Client: The target is the HTH-type transcriptional regulator CymR from Microbacterium.

Target sequence: MRISARADYAVRAALFLARSPRDTPMPGESIAAAQQIPAPFLEGILAALRRAGIVESRRGANGGYRLAGDARAISVADVIRAVDGPLVYVRNERPSELEYPPGDEDLVTLWVALRASVRRVLDDTSLAELAEGDLPTAVRDLADDPDSWVSGR

Starting minibinder: GKLTKEKAQELKDLLKKIAEVKDTDAFFKKANEITGLDKDQMSDLMFAAPDAYDSQSEEDINKLKSLMEKLLGQKVLILMSGNGEDVKIEIEN

Predicted starting complex, target first:
Amino acid sequence: MRISARADYAVRAALFLARSPRDTPMPGESIAAAQQIPAPFLEGILAALRRAGIVESRRGANGGYRLAGDARAISVADVIRAVDGPLVYVRNERPSELEYPPGDEDLVTLWVALRASVRRVLDDTSLAELAEGDLPTAVRDLADDPDSWVSGR
Amino acid sequence: GKLTKEKAQELKDLLKKIAEVKDTDAFFKKANEITGLDKDQMSDLMFAAPDAYDSQSEEDINKLKSLMEKLLGQKVLILMSGNGEDVKIEIEN
């Protein structure tokens, strides 16, 4: 499992918007400059976020982008799914849809549990919490463990 | 039409400048002139390449290859460095 460049850029763009005043739509150029995202990549990302209902756009002289709703109601996982789809795949399949030979059914259970663990981090963290540095206690506790910072595992 | 070696080089040159692009309409228009791909198709292609280069995993490289062949209708060569640190992707005529 890997967080894609598209997912990383999407979360950064959404965070910029979460920190911006809701009555001030942000031009795409401002988002690209502030987040150091190449403009063509950002355009594709904003289109996907708009299709998913996470951002809305306005045309005209005072146009730009803003979150379509409350940043407290939008999870980091929502943003990632908007650009990449489901959070966890195994051989391009969803964990709950996998099939294994008799005797190996617990591999499905293992991958479903992995997906549940990913969701507890990403679905349980809102854009507002991330933007404000107010991560959920469970997420902060995972990162406070020094072993979590050891590379190569 | 199929992407020639000359147009493949033009695309690589265009993508090398992607961080400096200010006018995205002109960028996607030029990309369409080179490849025939619309904005959505080009966006998908542009994201598949960084994933393959960053991970250098066989899975991400094969995804990029499959996407390029599907969108461009051409065979694609994937070249890796001898130490596995670099991936080069070439259009084969």

Consultant: Every structure and outcome discussed here is computed, not measured.

Client: What does I18R do to the binder?

Consultant: The modelled interaction gets weaker. I18, in the binder's first helix, rests against the target's P40 and F41, whereas the arginine variant has no reliable predicted placement. A long, charged side chain probably suits this nonpolar patch poorly.

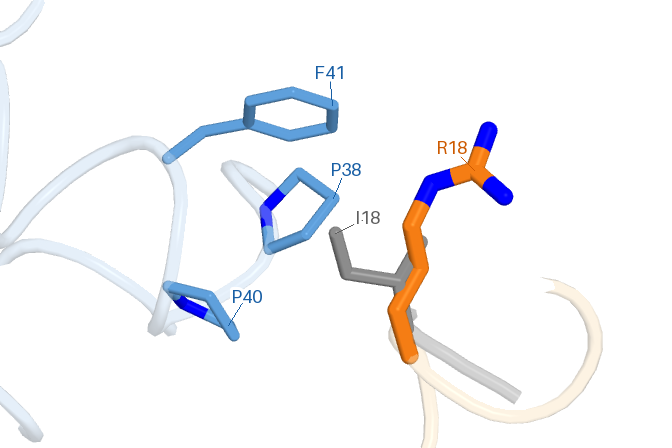
I18R overlaid on the earlier design's pose near target P38, P40 and F41, with the old side chain gray, the new one orange and target residues blue. Only one of the repeated predictions is pictured each time, with dashes for its possible hydrogen bonds; the description keeps to bonds found in a majority of the models.

Client: How about D40E, in the binder's third helix?

Consultant: It is predicted to be harmless, with no clear gain. The aspartate only grazes the target's R51, and the longer glutamate reaches it to form a salt bridge. Exposed charge pairs often add little, perhaps because water competes for both partners. The change is not kept.

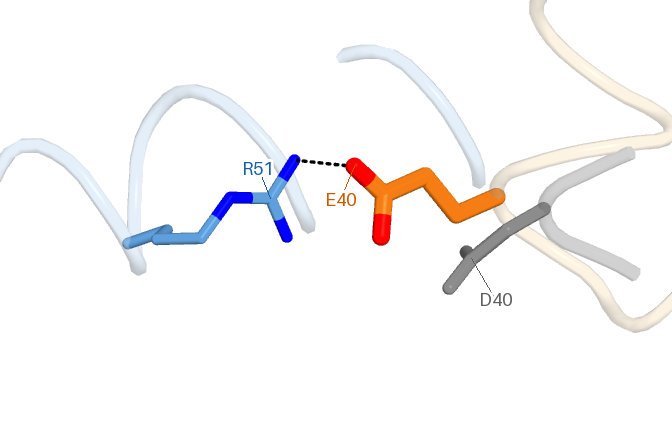
D40E beside target R51.

Client: And I18T?

Consultant: The predicted effect is neutral, so isoleucine stays. Threonine lies against the target's P40 and F41 just as isoleucine does. Both branch close to the backbone, and that compact shape may be what this position needs.

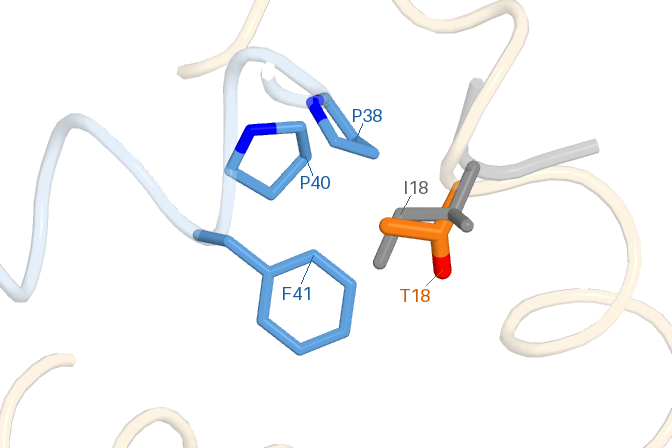
I18T with target P38, P40 and F41.

Client: What happens with E69K, in the fourth helix?

Consultant: The predicted effect is positive, and this becomes the best design so far. Neither side chain holds a steady contact with the target, so local contacts don't explain it. Elsewhere, binder M80 meets target F41, the backbone of binder G82 hydrogen-bonds to target Y9, and binder F47 trades target F41 for G44. The salt bridge from binder D44 to target R6 disappears. Any benefit is presumably indirect.

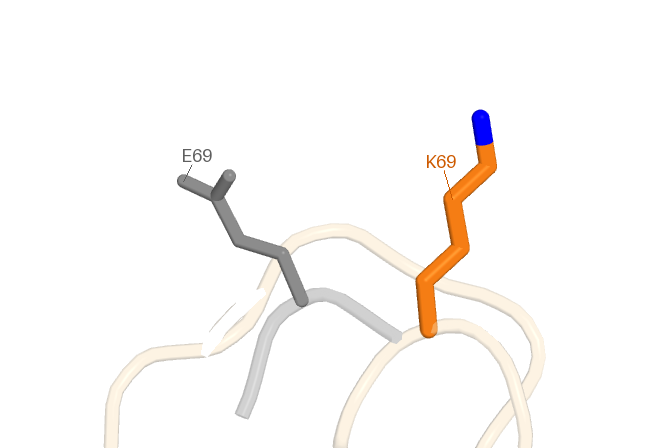
E69K, with no target residue close enough to be drawn.

Client: With K69 in place, what about F27L?

Consultant: It is expected to reduce affinity sharply. F27, in the binder's second helix, sits against the target's P40, and with leucine the complex cannot be placed with confidence. Aromatic faces pair well with proline rings, which may be what leucine fails to supply.

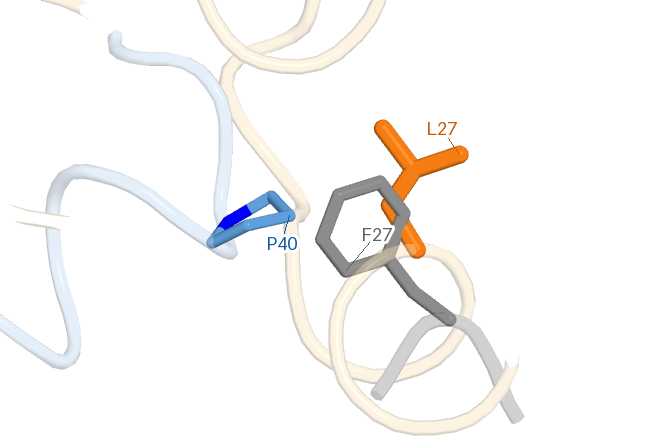
F27L overlaid on the earlier design's pose beside target P40.

Client: How does S43L fare?

Consultant: The modelled interaction gets stronger. Serine, in the binder's third helix, hardly reaches the target's G44, while leucine settles against it. Glycine has no side chain, so it plausibly leaves room that a larger nonpolar group can fill. Binder F47 also regains target F41. The best design so far now carries E69K/S43L.

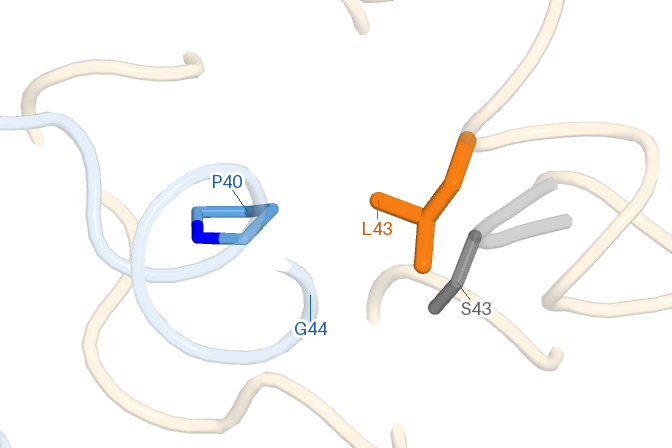
S43L with target P40 and G44.

Client: What if binder I18 becomes tyrosine, I18Y?

Consultant: That is predicted to be very harmful. Isoleucine here touches the target's P38, P40 and F41, but tyrosine leaves no trustworthy pose. Since threonine is tolerated and arginine is not, the likeliest reading is that space is limited.

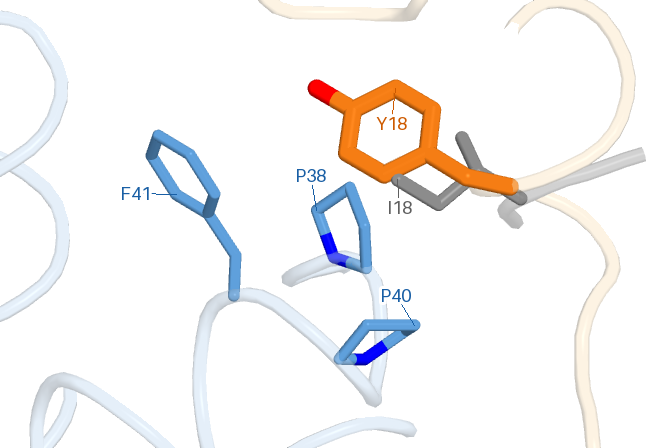
I18Y near target P38, P40 and F41.

Client: And D51S, in the third helix?

Consultant: The predicted effect is negative. Binder D51 lies against the target's S4 and hydrogen-bonds to the backbone of A5. Serine loses that bond and only brushes S4, and a new contact between binder K39 and target E43 doesn't compensate. Aspartate probably suits this spot because the start of a helix exposes backbone NH groups that welcome a negative charge.

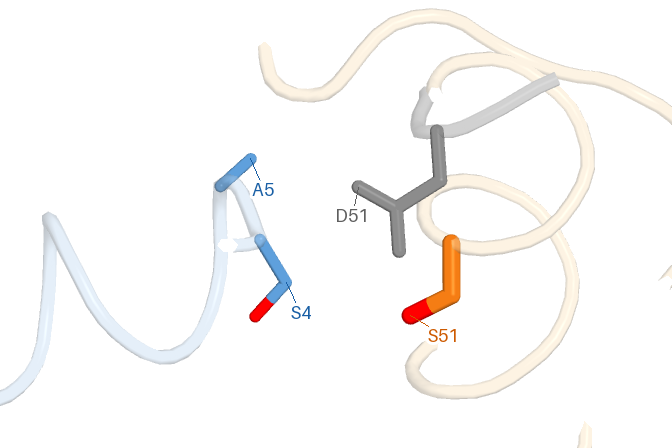
D51S with target S4 and A5.

Client: What does F47L give?

Consultant: It is expected to reduce affinity. The ring of F47, on the binder's third helix, spans the target's R6, F41 and I45. Leucine keeps R6 and F41 but loses I45, and binder M46 slips off target P40. The smaller side chain seems unable to cover the whole patch.

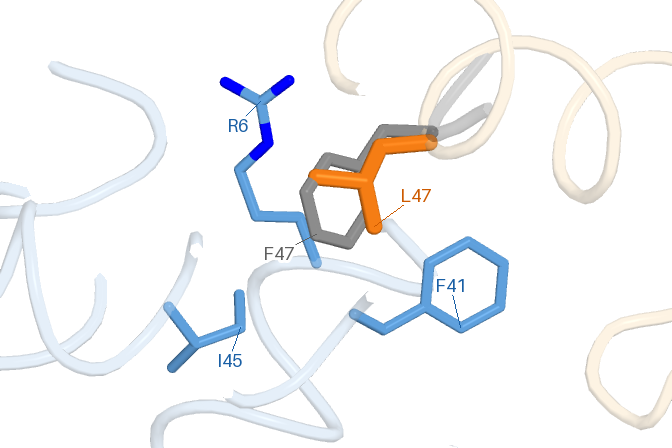
F47L among target R6, F41 and I45.

Client: And its neighbour, with M46Q?

Consultant: The modelled interaction gets much weaker. Binder M46 nestles against the target's P40 and F41, and no dependable pose emerges with glutamine. The two side chains are similar in length, so the likely problem is putting a polar amide against nonpolar rings.

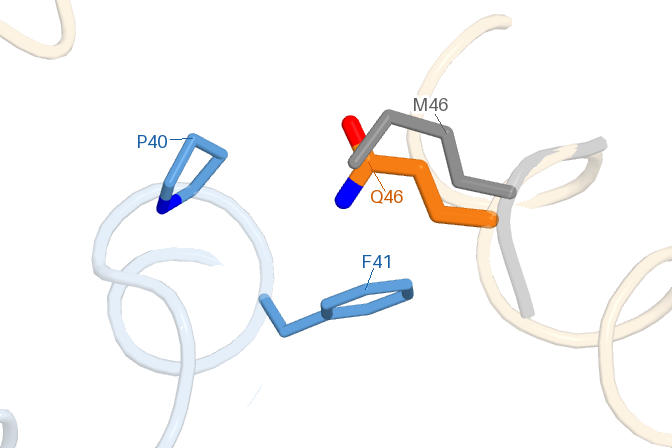
M46Q overlaid on the earlier design's pose near target P40 and F41.

Client: What about F27K?

Consultant: The predicted effect is strongly negative. The binder gives up the ring that covers target P40, and its position on the target becomes uncertain. Lysine offers no flat face and probably brings a charge into nonpolar surroundings.

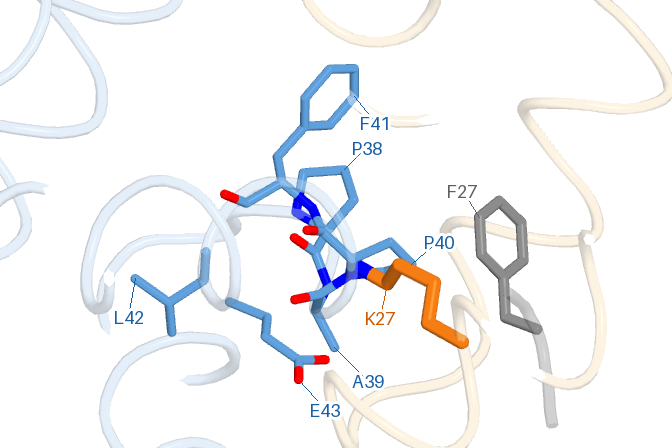
F27K overlaid on the earlier design's pose near target residues P38 through E43.

Client: How does F27L behave now that the binder has L43?

Consultant: It is again predicted to be very harmful. This time leucine does touch the target's P40, as phenylalanine does, so the contacts alone don't explain the drop. The ring may fit the proline better, or it may help support the binder's own fold.

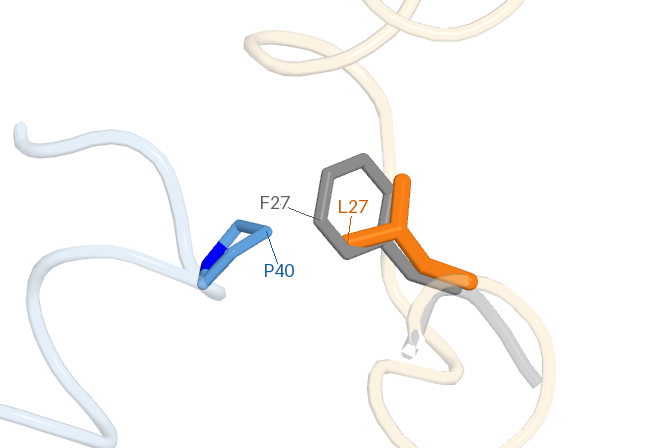
F27L beside target P40.

Client: What comes of P50I?

Consultant: It is expected to enhance affinity greatly. Proline, in the binder's third helix, touches the target's F41, and isoleucine reaches A5 as well. Binder F47 adds target A5 and Y9, and binder D44 recovers its salt bridge to target R6, although binder M46 loses target P40. Isoleucine probably fills the space better, and removing a proline may also steady the helix. The best design so far becomes E69K/S43L/P50I.

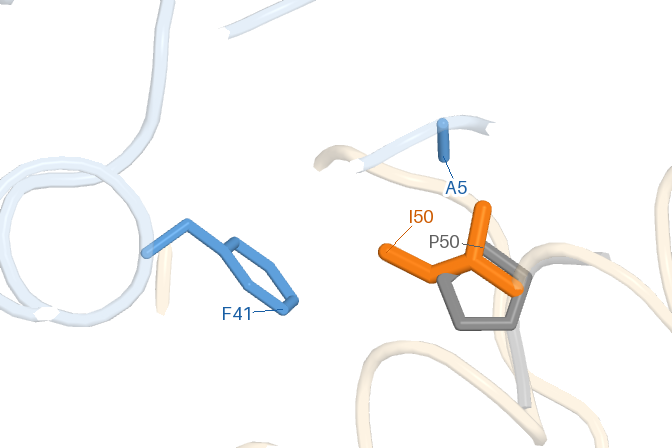
P50I with target A5 and F41.

Client: And D44W on that design?

Consultant: The modelled interaction gets weaker. Binder D44 pairs with the target's R6, while tryptophan finds no lasting contact, and binder F47 loses target A5. Extra bulk apparently cannot stand in for the matching charge.

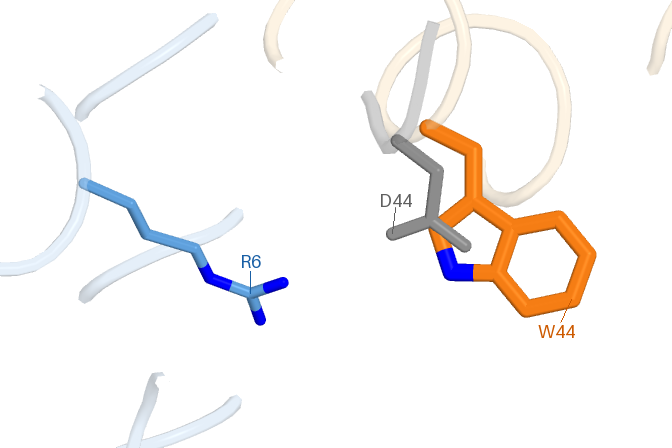
D44W near target R6.

Client: What does F27K do alongside I50?

Consultant: A large loss of affinity is expected. Phenylalanine still rests on the target's P40, and lysine again leaves the binder without a convincing pose. The gain from I50 doesn't seem to make that ring dispensable.

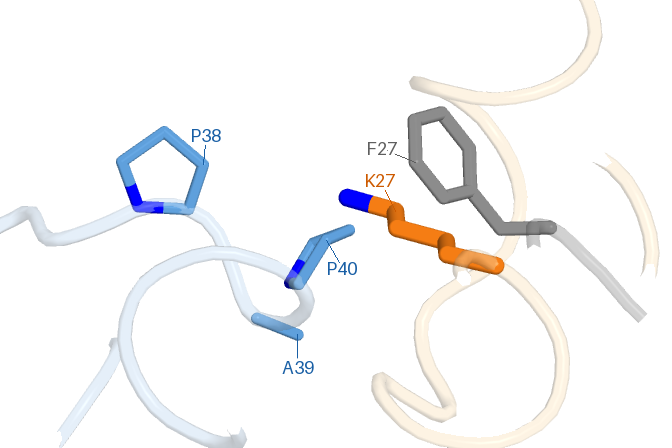
F27K overlaid on the earlier design's pose near target P38, A39 and P40.

Client: Which design comes out best overall?

Consultant: The one carrying S43L/P50I/E69K, which has a confidently modelled interface and is predicted to bind far better than the starting design.

Its sequence: GKLTKEKAQELKDLLKKIAEVKDTDAFFKKANEITGLDKDQMLDLMFAAIDAYDSQSEEDINKLKSLMKKLLGQKVLILMSGNGEDVKIEIEN

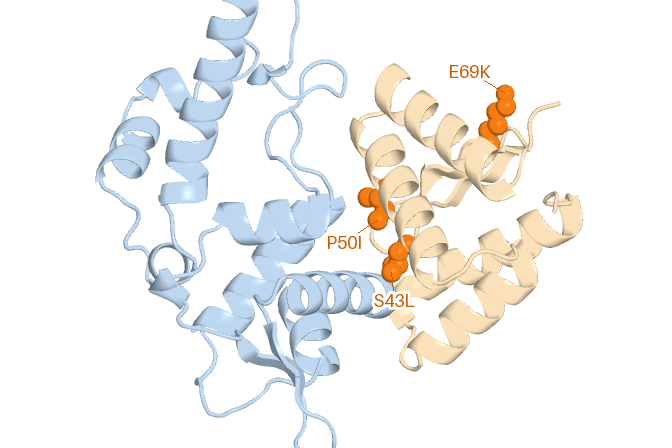
The whole final complex, with the target pale blue, the binder pale orange and the side chains that differ from the start as orange spheres.

Client: So what does this target want from a binder?

Consultant: The predictions favor close nonpolar cover over the target's P40 and F41 and nearby A5, G44 and I45. On the binder, that means phenylalanine at 27 and 47, methionine at 46, leucine at 43, isoleucine at 50, and a compact branched residue such as isoleucine or threonine at 18.

Around that core, they favor binder D44 facing target R6 and binder D51 bonding to the backbone of target A5. Lysine is preferred at binder position 69, for unclear reasons. The final model also pairs binder T24 and K39 with target E43, and binder S57, E59 and D60 with target R2, though no variant tests those contacts.

The predictions argue against large side chains at binder position 18, lysine at 27, a polar amide at 46, shrinking either phenylalanine to leucine, and giving up the aspartates at 44 and 51.